User: The target is a bacterial DUF309 domain-containing protein: MREDTEHLEVAYREGLRLFNAGHYWHAHEQWEYCWLRVEGEAATFYKAIIQTAAALVKWQQGNRRGLALNWAKSRQRLLSLPRHYQGLDLVKLRQAMDALDDGASEAPPVLMVVQ

The starting design is this minibinder: MTEEEKEILKNFKVFAAAHLRNIRTLAKFLSETSSERKKKIYLKKIQYYLDEIEKAVKNGGKVDSLG

The predicted pose of the binder on its target:
Amino acid sequence: MREDTEHLEVAYREGLRLFNAGHYWHAHEQWEYCWLRVEGEAATFYKAIIQTAAALVKWQQGNRRGLALNWAKSRQRLLSLPRHYQGLDLVKLRQAMDALDDGASEAPPVLMVVQ
Amino acid sequence: MTEEEKEILKNFKVFAAAHLRNIRTLAKFLSETSSERKKKIYLKKIQYYLDEIEKAVKNGGKVDSLG
């Protein structure tokens, strides 16, 4: 029970590290580990960041349609969550991804955990 | 095989292998729980991954979503 919680936290943080390094497919895999083991609001959260990572894989490939389709799914889920969740500011995440999707920015989001 | 076809096959293999591994994990969870509520959740997640694989197969192996 407690060891399962520690494995979830390790996978979460490793996903953040990979995401911030631009390794979006591997971040996606770490967070899928989490999604299988959670439910409720946490499951919504993990699916949202998984779909954000999926959108960014498509963006790296130059596939703007893939970016938009995957981001639209994530965006709906993020709107259903509190602004701050598991140390992330989800409004800032949504703003950065909206700017990328609109073509107003070429800078992908950086996910920083705030205490 | 064209470069495009090679890329589609490569992406499908990675996608399908990952989904099948997750389905196997969920099947294990399903077998270990006595909670009817959790069984329904695990079955829904299994169905989700199966549906994603089926969509990719019907789309010639092209994957539109990563999760």
């Amino acid at each position: 029970m407690r060891e399962d919680t520690e494995h979830l936290e390790v996978a979460y943080r490793e996903g953040l590290r990979l995401f911030n390094a631009g390794h979006y497919w591997h971040a996606h895999e770490q967070w899928e580990y989490c999604w299988l083991r959670v439910e409720g609001e946490a499951a919504t959260f993990y699916k949202a960041i998984i779909q954000t990572a999926a959108a960014l894989v498509k963006w790296q490939q130059g596939n703007r349609r893939g970016l938009a389709l995957n981001w639209a799914k994530s965006r709906q889920r993020l709107l259903s969550l509190p602004r701050h969740y598991q140390g992330l500011d989800l409004v800032k995440l949504r703003q950065a991804m909206d700017a990328l999707d609109d073509g107003a920015s070429e800078a992908p989001p950086v996910l920083m955990v705030v205490q | 095989m064209t470069e495009e076809e090679k890329e589609i096959l490569k992406n499908f293999k990675v996608f399908a292998a990952a989904h099948l591994r997750n389905i196997r994990t969920l099947a294990k969870f399903l077998s270990e729980t006595s909670s009817e509520r959790k069984k329904k959740i695990y079955l829904k997640k299994i169905q989700y991954y199966l549906d994603e694989i089926e969509k990719a197969v019907k789309n010639g192996g092209k994957v539109d979503s990563l999760g």

How does it sit?

Expert: The binder's first helix lays Val14 against target Trp25, and Asn22, Thr25, Leu26 and Phe29 around target Leu36. Its second helix meets target Trp35 with Lys45, Tyr48 and Tyr49, while its tail loop reaches target Lys58 and Asn70. All structures and outcomes here are computed, with each predicted complex judged at its interface.

User: The first step is L66R. Binder Leu66 nestles among target Trp25, His28, Ala54 and Val57.

Expert: That is expected to be a much weaker binder. Arginine finds no lasting contact, probably because this largely nonpolar pocket suits its charge poorly.

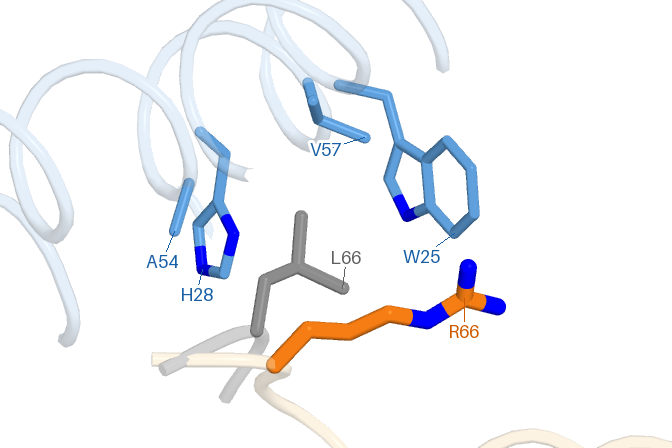
L66R with target Trp25, His28, Ala54 and Val57; close-ups show the old side chain gray, the new orange and target residues blue. The close-ups each come from a single predicted structure, whose polar contacts are dashed; some don't hold up in repeat predictions, and the text doesn't count them.

User: What about S65N? Binder Ser65 only grazes target Asn70 and Lys73.

Expert: It outperforms in silico and becomes the current lead. Asn65 hydrogen-bonds to target Lys73, and binder Tyr48 gains contact with target Lys47. The longer side chain seems to reach the lysine better.

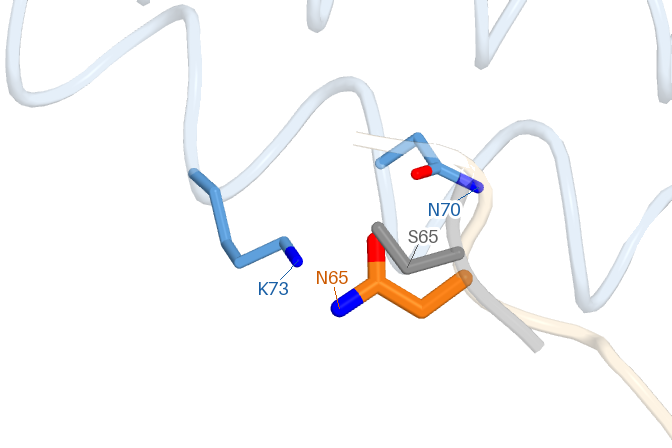
S65N with target Asn70 and Lys73.

User: And G67H? Binder Gly67 brushes target Lys47, Gln51, Ala54, Asn70 and Lys73.

Expert: It is predicted to be deleterious. Histidine hydrogen-bonds to target His28, touches Ile50 and makes backbone hydrogen bonds to Gln51 and Asn70. Those gains don't explain the result; perhaps the tail needs glycine's flexibility.

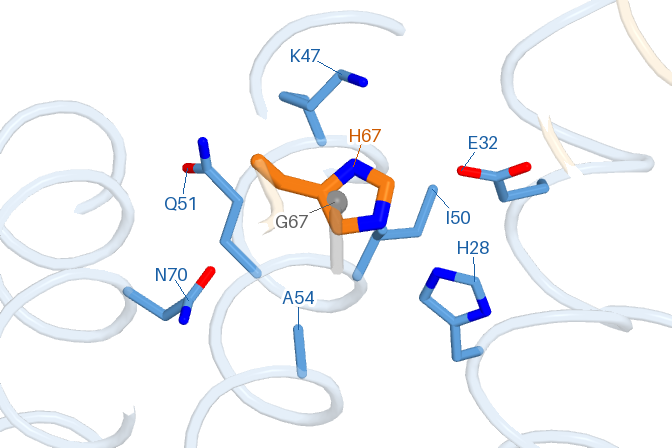
G67H with target His28, Gln51 and Asn70 among its neighbors.

User: Next is K45F/V63D. Binder Lys45 lies against target Trp35 and hydrogen-bonds to the backbone of Trp35 and Val38. Binder Val63's backbone bonds to target Lys58.

Expert: By the model, this variant is far less likely to bind, and it has no reliable placement. Phenylalanine cannot supply lysine's hydrogen bonds, but either substitution could be responsible.

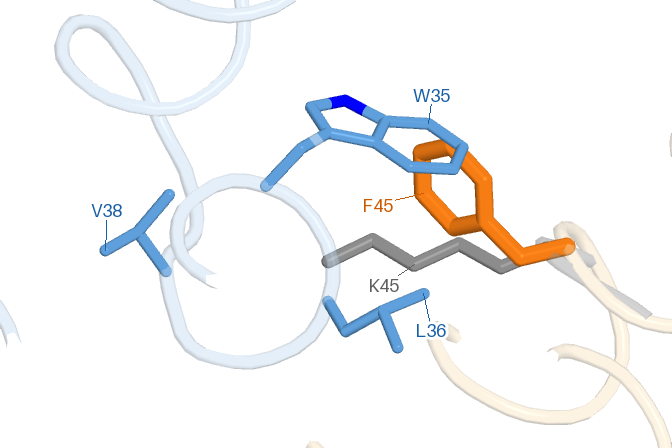
K45F, laid onto the earlier pose, with target Trp35, Leu36 and Val38.

User: What does Q47R do? Binder Gln47 has no regular partner on the target.

Expert: The substitution is predicted to be neutral, so the current lead stays. Arginine finds no partner either, which probably explains the indifference.

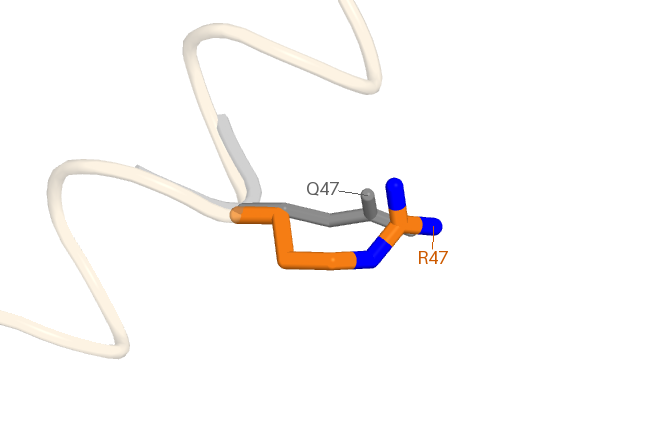
Q47R, with no target residue close enough to draw.

User: How about T25W, where binder Thr25 rests on target Leu36?

Expert: It underperforms badly in silico. Tryptophan still touches Leu36 but gains no other partner, and its large ring may be hard to fit where the helices meet.

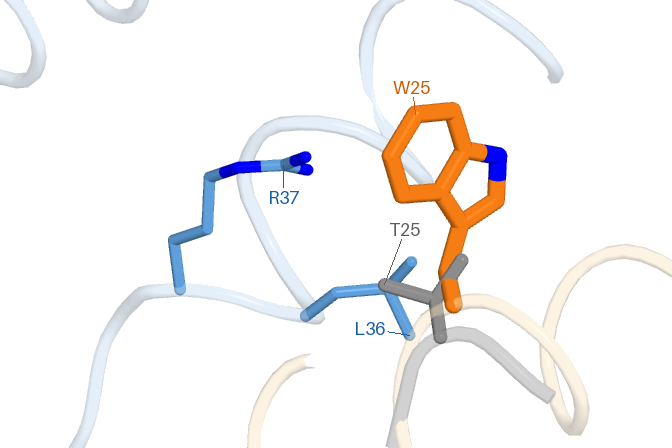
T25W with target Leu36 and Arg37.

User: And A18L? Binder Ala18 just skims target Trp25.

Expert: A weaker binder is expected. Leucine contacts target Trp25 and Glu29, but binder Arg21 loses its salt bridge to Glu29. The added bulk plausibly displaces that charge pair.

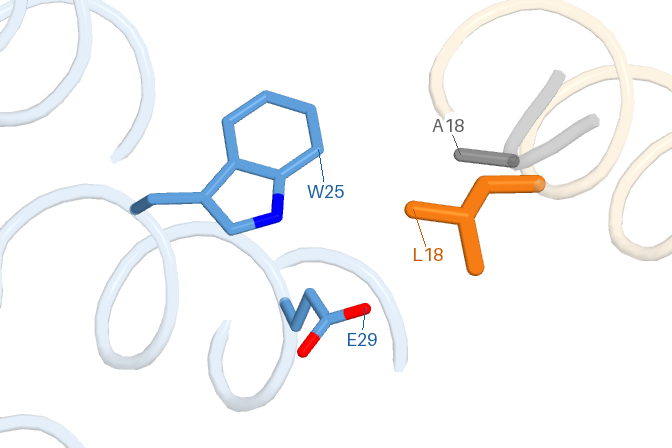
A18L with target Trp25 and Glu29.

User: Then comes L26F/R37M. Binder Leu26 touches target Leu36, and binder Arg37 forms a salt bridge with target Glu39.

Expert: Together they are predicted to be very harmful, leaving the binder's position uncertain. Phenylalanine may crowd Leu36, and methionine cannot form a salt bridge, but their effects can't be separated.

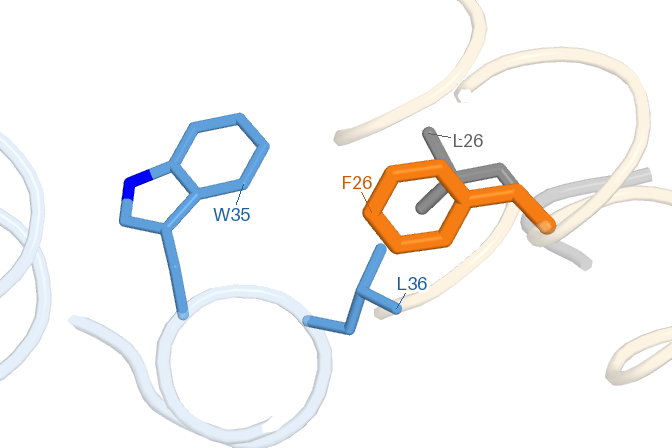
L26F with target Trp35 and Leu36.

User: What about K45F/L66K? Binder Lys45 holds target Trp35 and Val38. In the current lead, Leu66 contacts target Trp25, Ala54, Val57 and Lys58, and its backbone bonds to Asn70.

Expert: This pair is expected to bind much more weakly. The binder adopts another pose, with Phe45 against target His7 and Tyr33 and Lys66 unengaged. Losing two anchors probably dislodges it, though neither can be singled out.

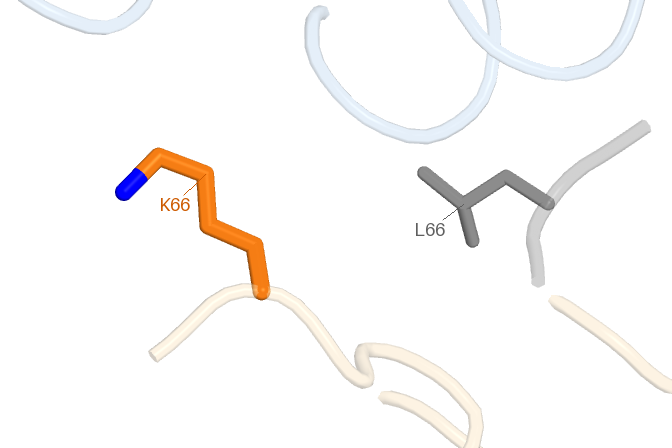
L66K, with the old binder laid onto the new pose and no target residue close enough to draw.

User: And F29Y/N65G? Binder Phe29 leans on target Leu36 and Arg37, while binder Asn65 hydrogen-bonds to target Lys73.

Expert: The prediction is strongly deleterious, with no trustworthy binding arrangement. Glycine lacks a side chain to reach Lys73 and tyrosine adds a hydroxyl, so either might matter.

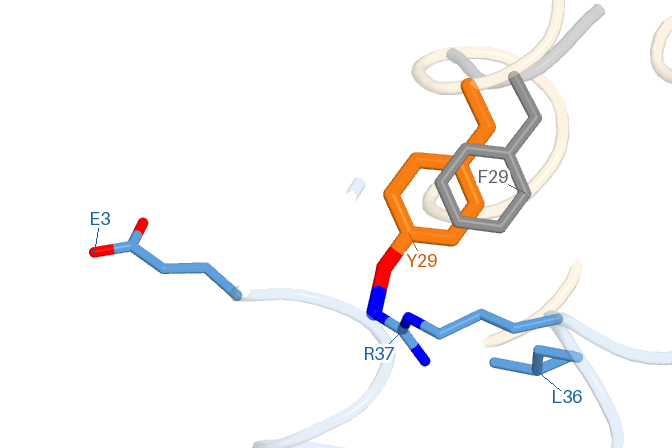
F29Y, from F29Y/N65G, with target Glu3, Leu36 and Arg37.

User: What happens with F29Y alone, at that same contact with target Leu36 and Arg37?

Expert: It also falls far behind in silico, again without a dependable pose. The hydroxyl is thus enough to cause a large loss, perhaps for lack of room or a polar partner. The effect of N65G remains unknown.

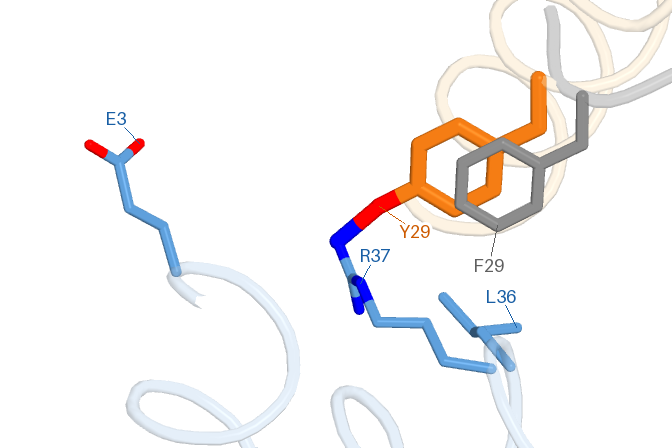
F29Y alone with target Glu3, Leu36 and Arg37.

User: Next is N65D, at the binder's hydrogen bond to target Lys73.

Expert: This is expected to be a stronger binder, and it becomes the current lead. Aspartate turns the hydrogen bond into a salt bridge. Its shape is nearly the same as asparagine's, so the negative charge is the likely benefit.

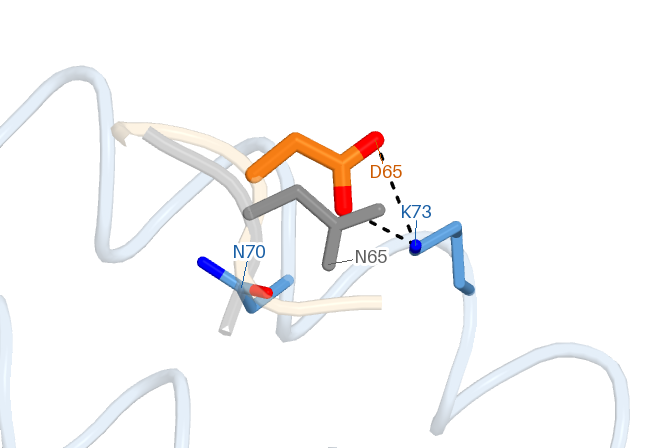
N65D with target Asn70 and Lys73.

User: And K40A? Binder Lys40 makes no consistent target contact.

Expert: It is predicted to be harmless but no improvement, and is not kept. Alanine also stays clear of the target, so the interface apparently has nothing to lose here.

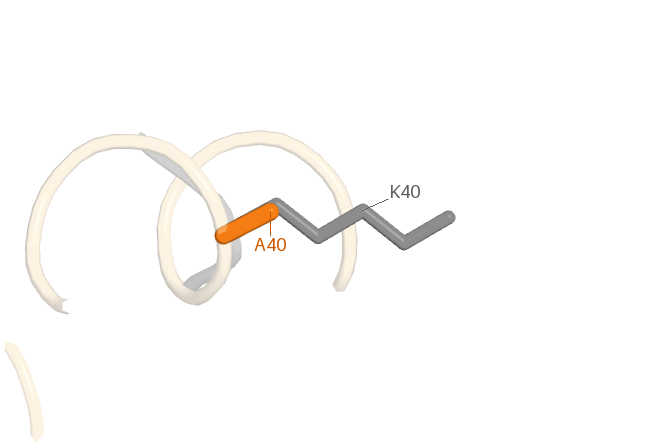
K40A, with no target residue near enough to show.

User: How does R21E/L66V fare? Binder Arg21 pairs with target Glu29, and Leu66 occupies the pocket by target Trp25, Ala54 and Val57.

Expert: The model makes it much less likely to bind. Glu21 has no partner, Val66 only grazes target Ala54, Lys58 and Asn70, and binder Ala18 loses its contact with target Trp25. Repulsion from Glu29 and an underfilled pocket are both plausible causes.

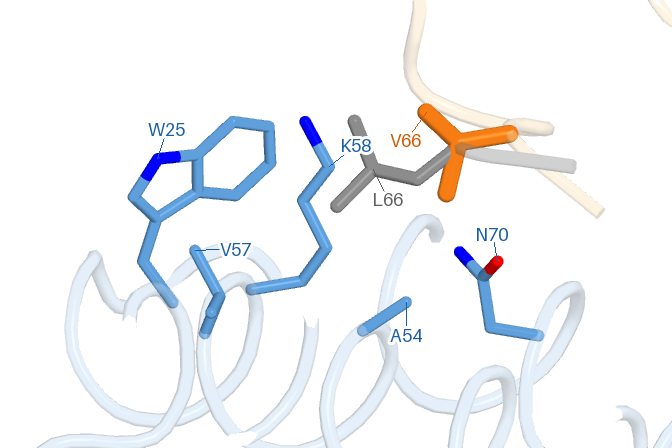
L66V with target Trp25, Ala54, Val57, Lys58 and Asn70.

User: What about K45M, replacing the binder lysine that bonds to the backbone of target Trp35 and Val38?

Expert: It underperforms in silico. The pose changes, putting Met45 against target His7 and Tyr33. Methionine is long like lysine but, like phenylalanine, lacks its amino group, suggesting that those hydrogen bonds help position the binder.

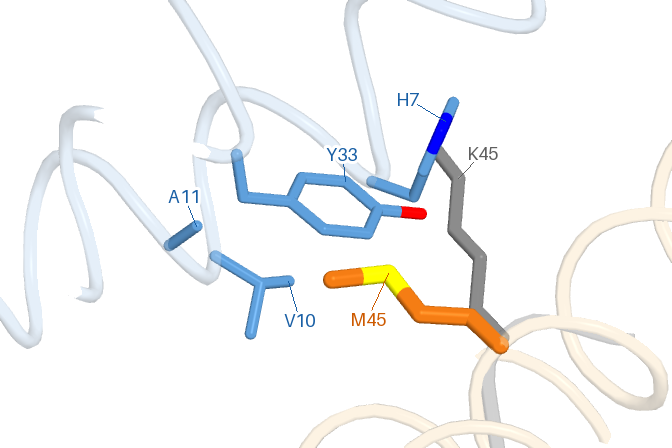
K45M, with the old binder laid onto the new pose, near target His7, Val10, Ala11 and Tyr33.

User: And G67V? In the current lead, binder Gly67's backbone hydrogen-bonds to target Gln51.

Expert: Valine is predicted to be very harmful. It touches target Ala54, and binder Asp65 gains a salt bridge to target Arg65. However, binder Ala18, Arg21 and Tyr49 lose contact with target Trp25, Glu29 and Glu32, respectively. Given the histidine result, a side chain here may force the tail into a less suitable shape.

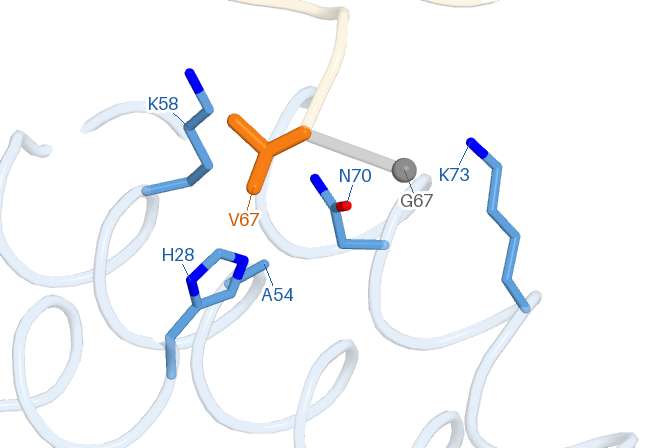
G67V with target His28, Ala54, Lys58, Asn70 and Lys73.

User: What does L30A/V63T do? Binder Leu30 has no stable target contact, and Val63's backbone bonds to target Lys58.

Expert: The pair is predicted to be beneficial and becomes the current lead. Ala30 remains unengaged and Thr63 keeps the same backbone bond, so the contacts don't explain the gain, and neither substitution can be credited alone.

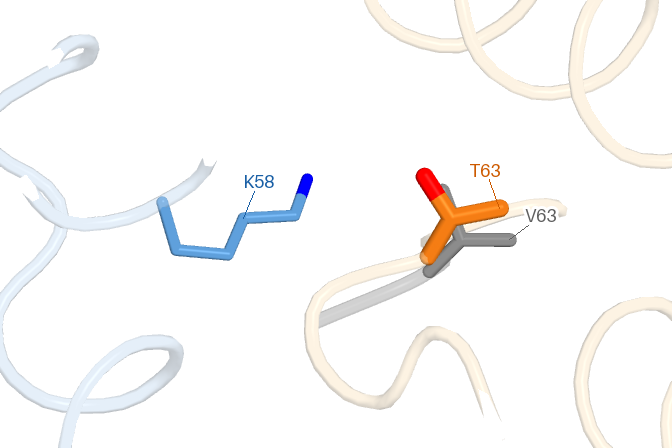
V63T with target Lys58.

User: And N11D/D65N? Binder Asn11 lightly touches target Gln61, and Asp65 has its salt bridge to target Lys73.

Expert: They perform about the same in silico, so the current lead stays. Asp11 still only skims Gln61, while Asn65 touches target Leu69 and makes a backbone hydrogen bond with Lys73. Binder Asn22 loses its bond to target Glu32, and Leu66 loses contact with target Trp25 and Ala54. The contacts don't explain the tie; Asp11 may compensate, or aspartate's advantage at 65 may depend on context.

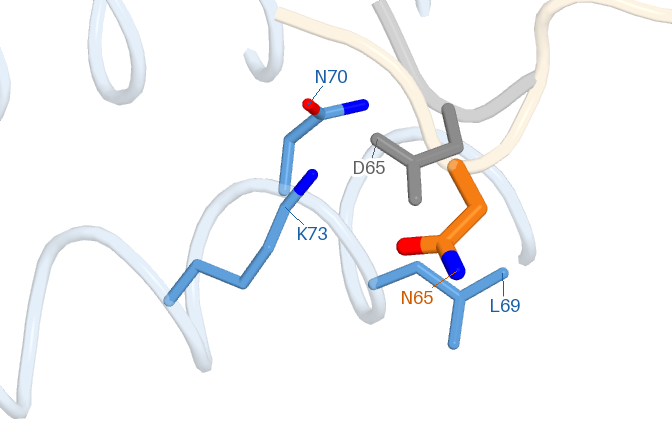
D65N with target Leu69, Asn70 and Lys73.

User: Which design comes out best?

Expert: The one carrying L30A/V63T/S65D: MTEEEKEILKNFKVFAAAHLRNIRTLAKFASETSSERKKKIYLKKIQYYLDEIEKAVKNGGKTDDLG

It is expected to be a much stronger binder than the start, and its interface is predicted with confidence.

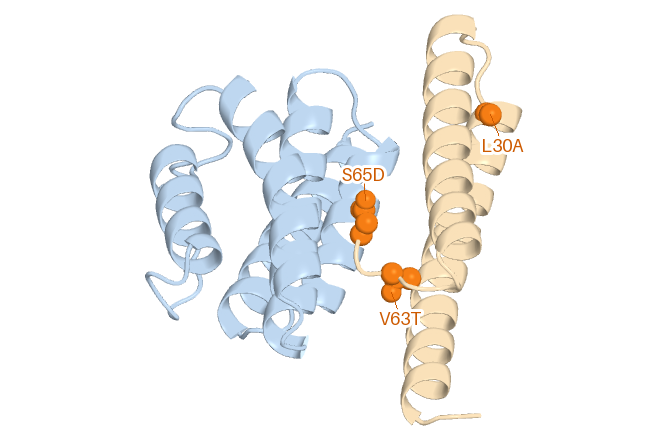
The final complex, target pale blue and binder pale orange, with side chains that differ from the start as orange spheres.

User: So what does this target want from a binder?

Expert: The predictions favor leucine at binder position 66, filling the pocket by target Trp25, Ala54 and Val57, followed by glycine at 67. Position 65 does best with a polar partner for target Lys73, aspartate or asparagine. Ala30 and Thr63 are favored as a pair.

On the binder's helices, they favor Lys45 bonding to the target backbone at Trp35 and Val38, compact residues at 18 and 25, and phenylalanine at 29. The best design also keeps Leu26, Tyr48 and Tyr49 around target Trp35 and Leu36, and salt bridges from binder Arg21 and Arg37 to target Glu29 and Glu39, though none of these is tested alone.

They disfavor positive charge at binder position 66, nonpolar replacements at 45, a hydroxyl at 29, and extra bulk at 18, 25 or 67, even when it adds contacts. The substitutions at 40 and 47, away from the target, make little predicted difference.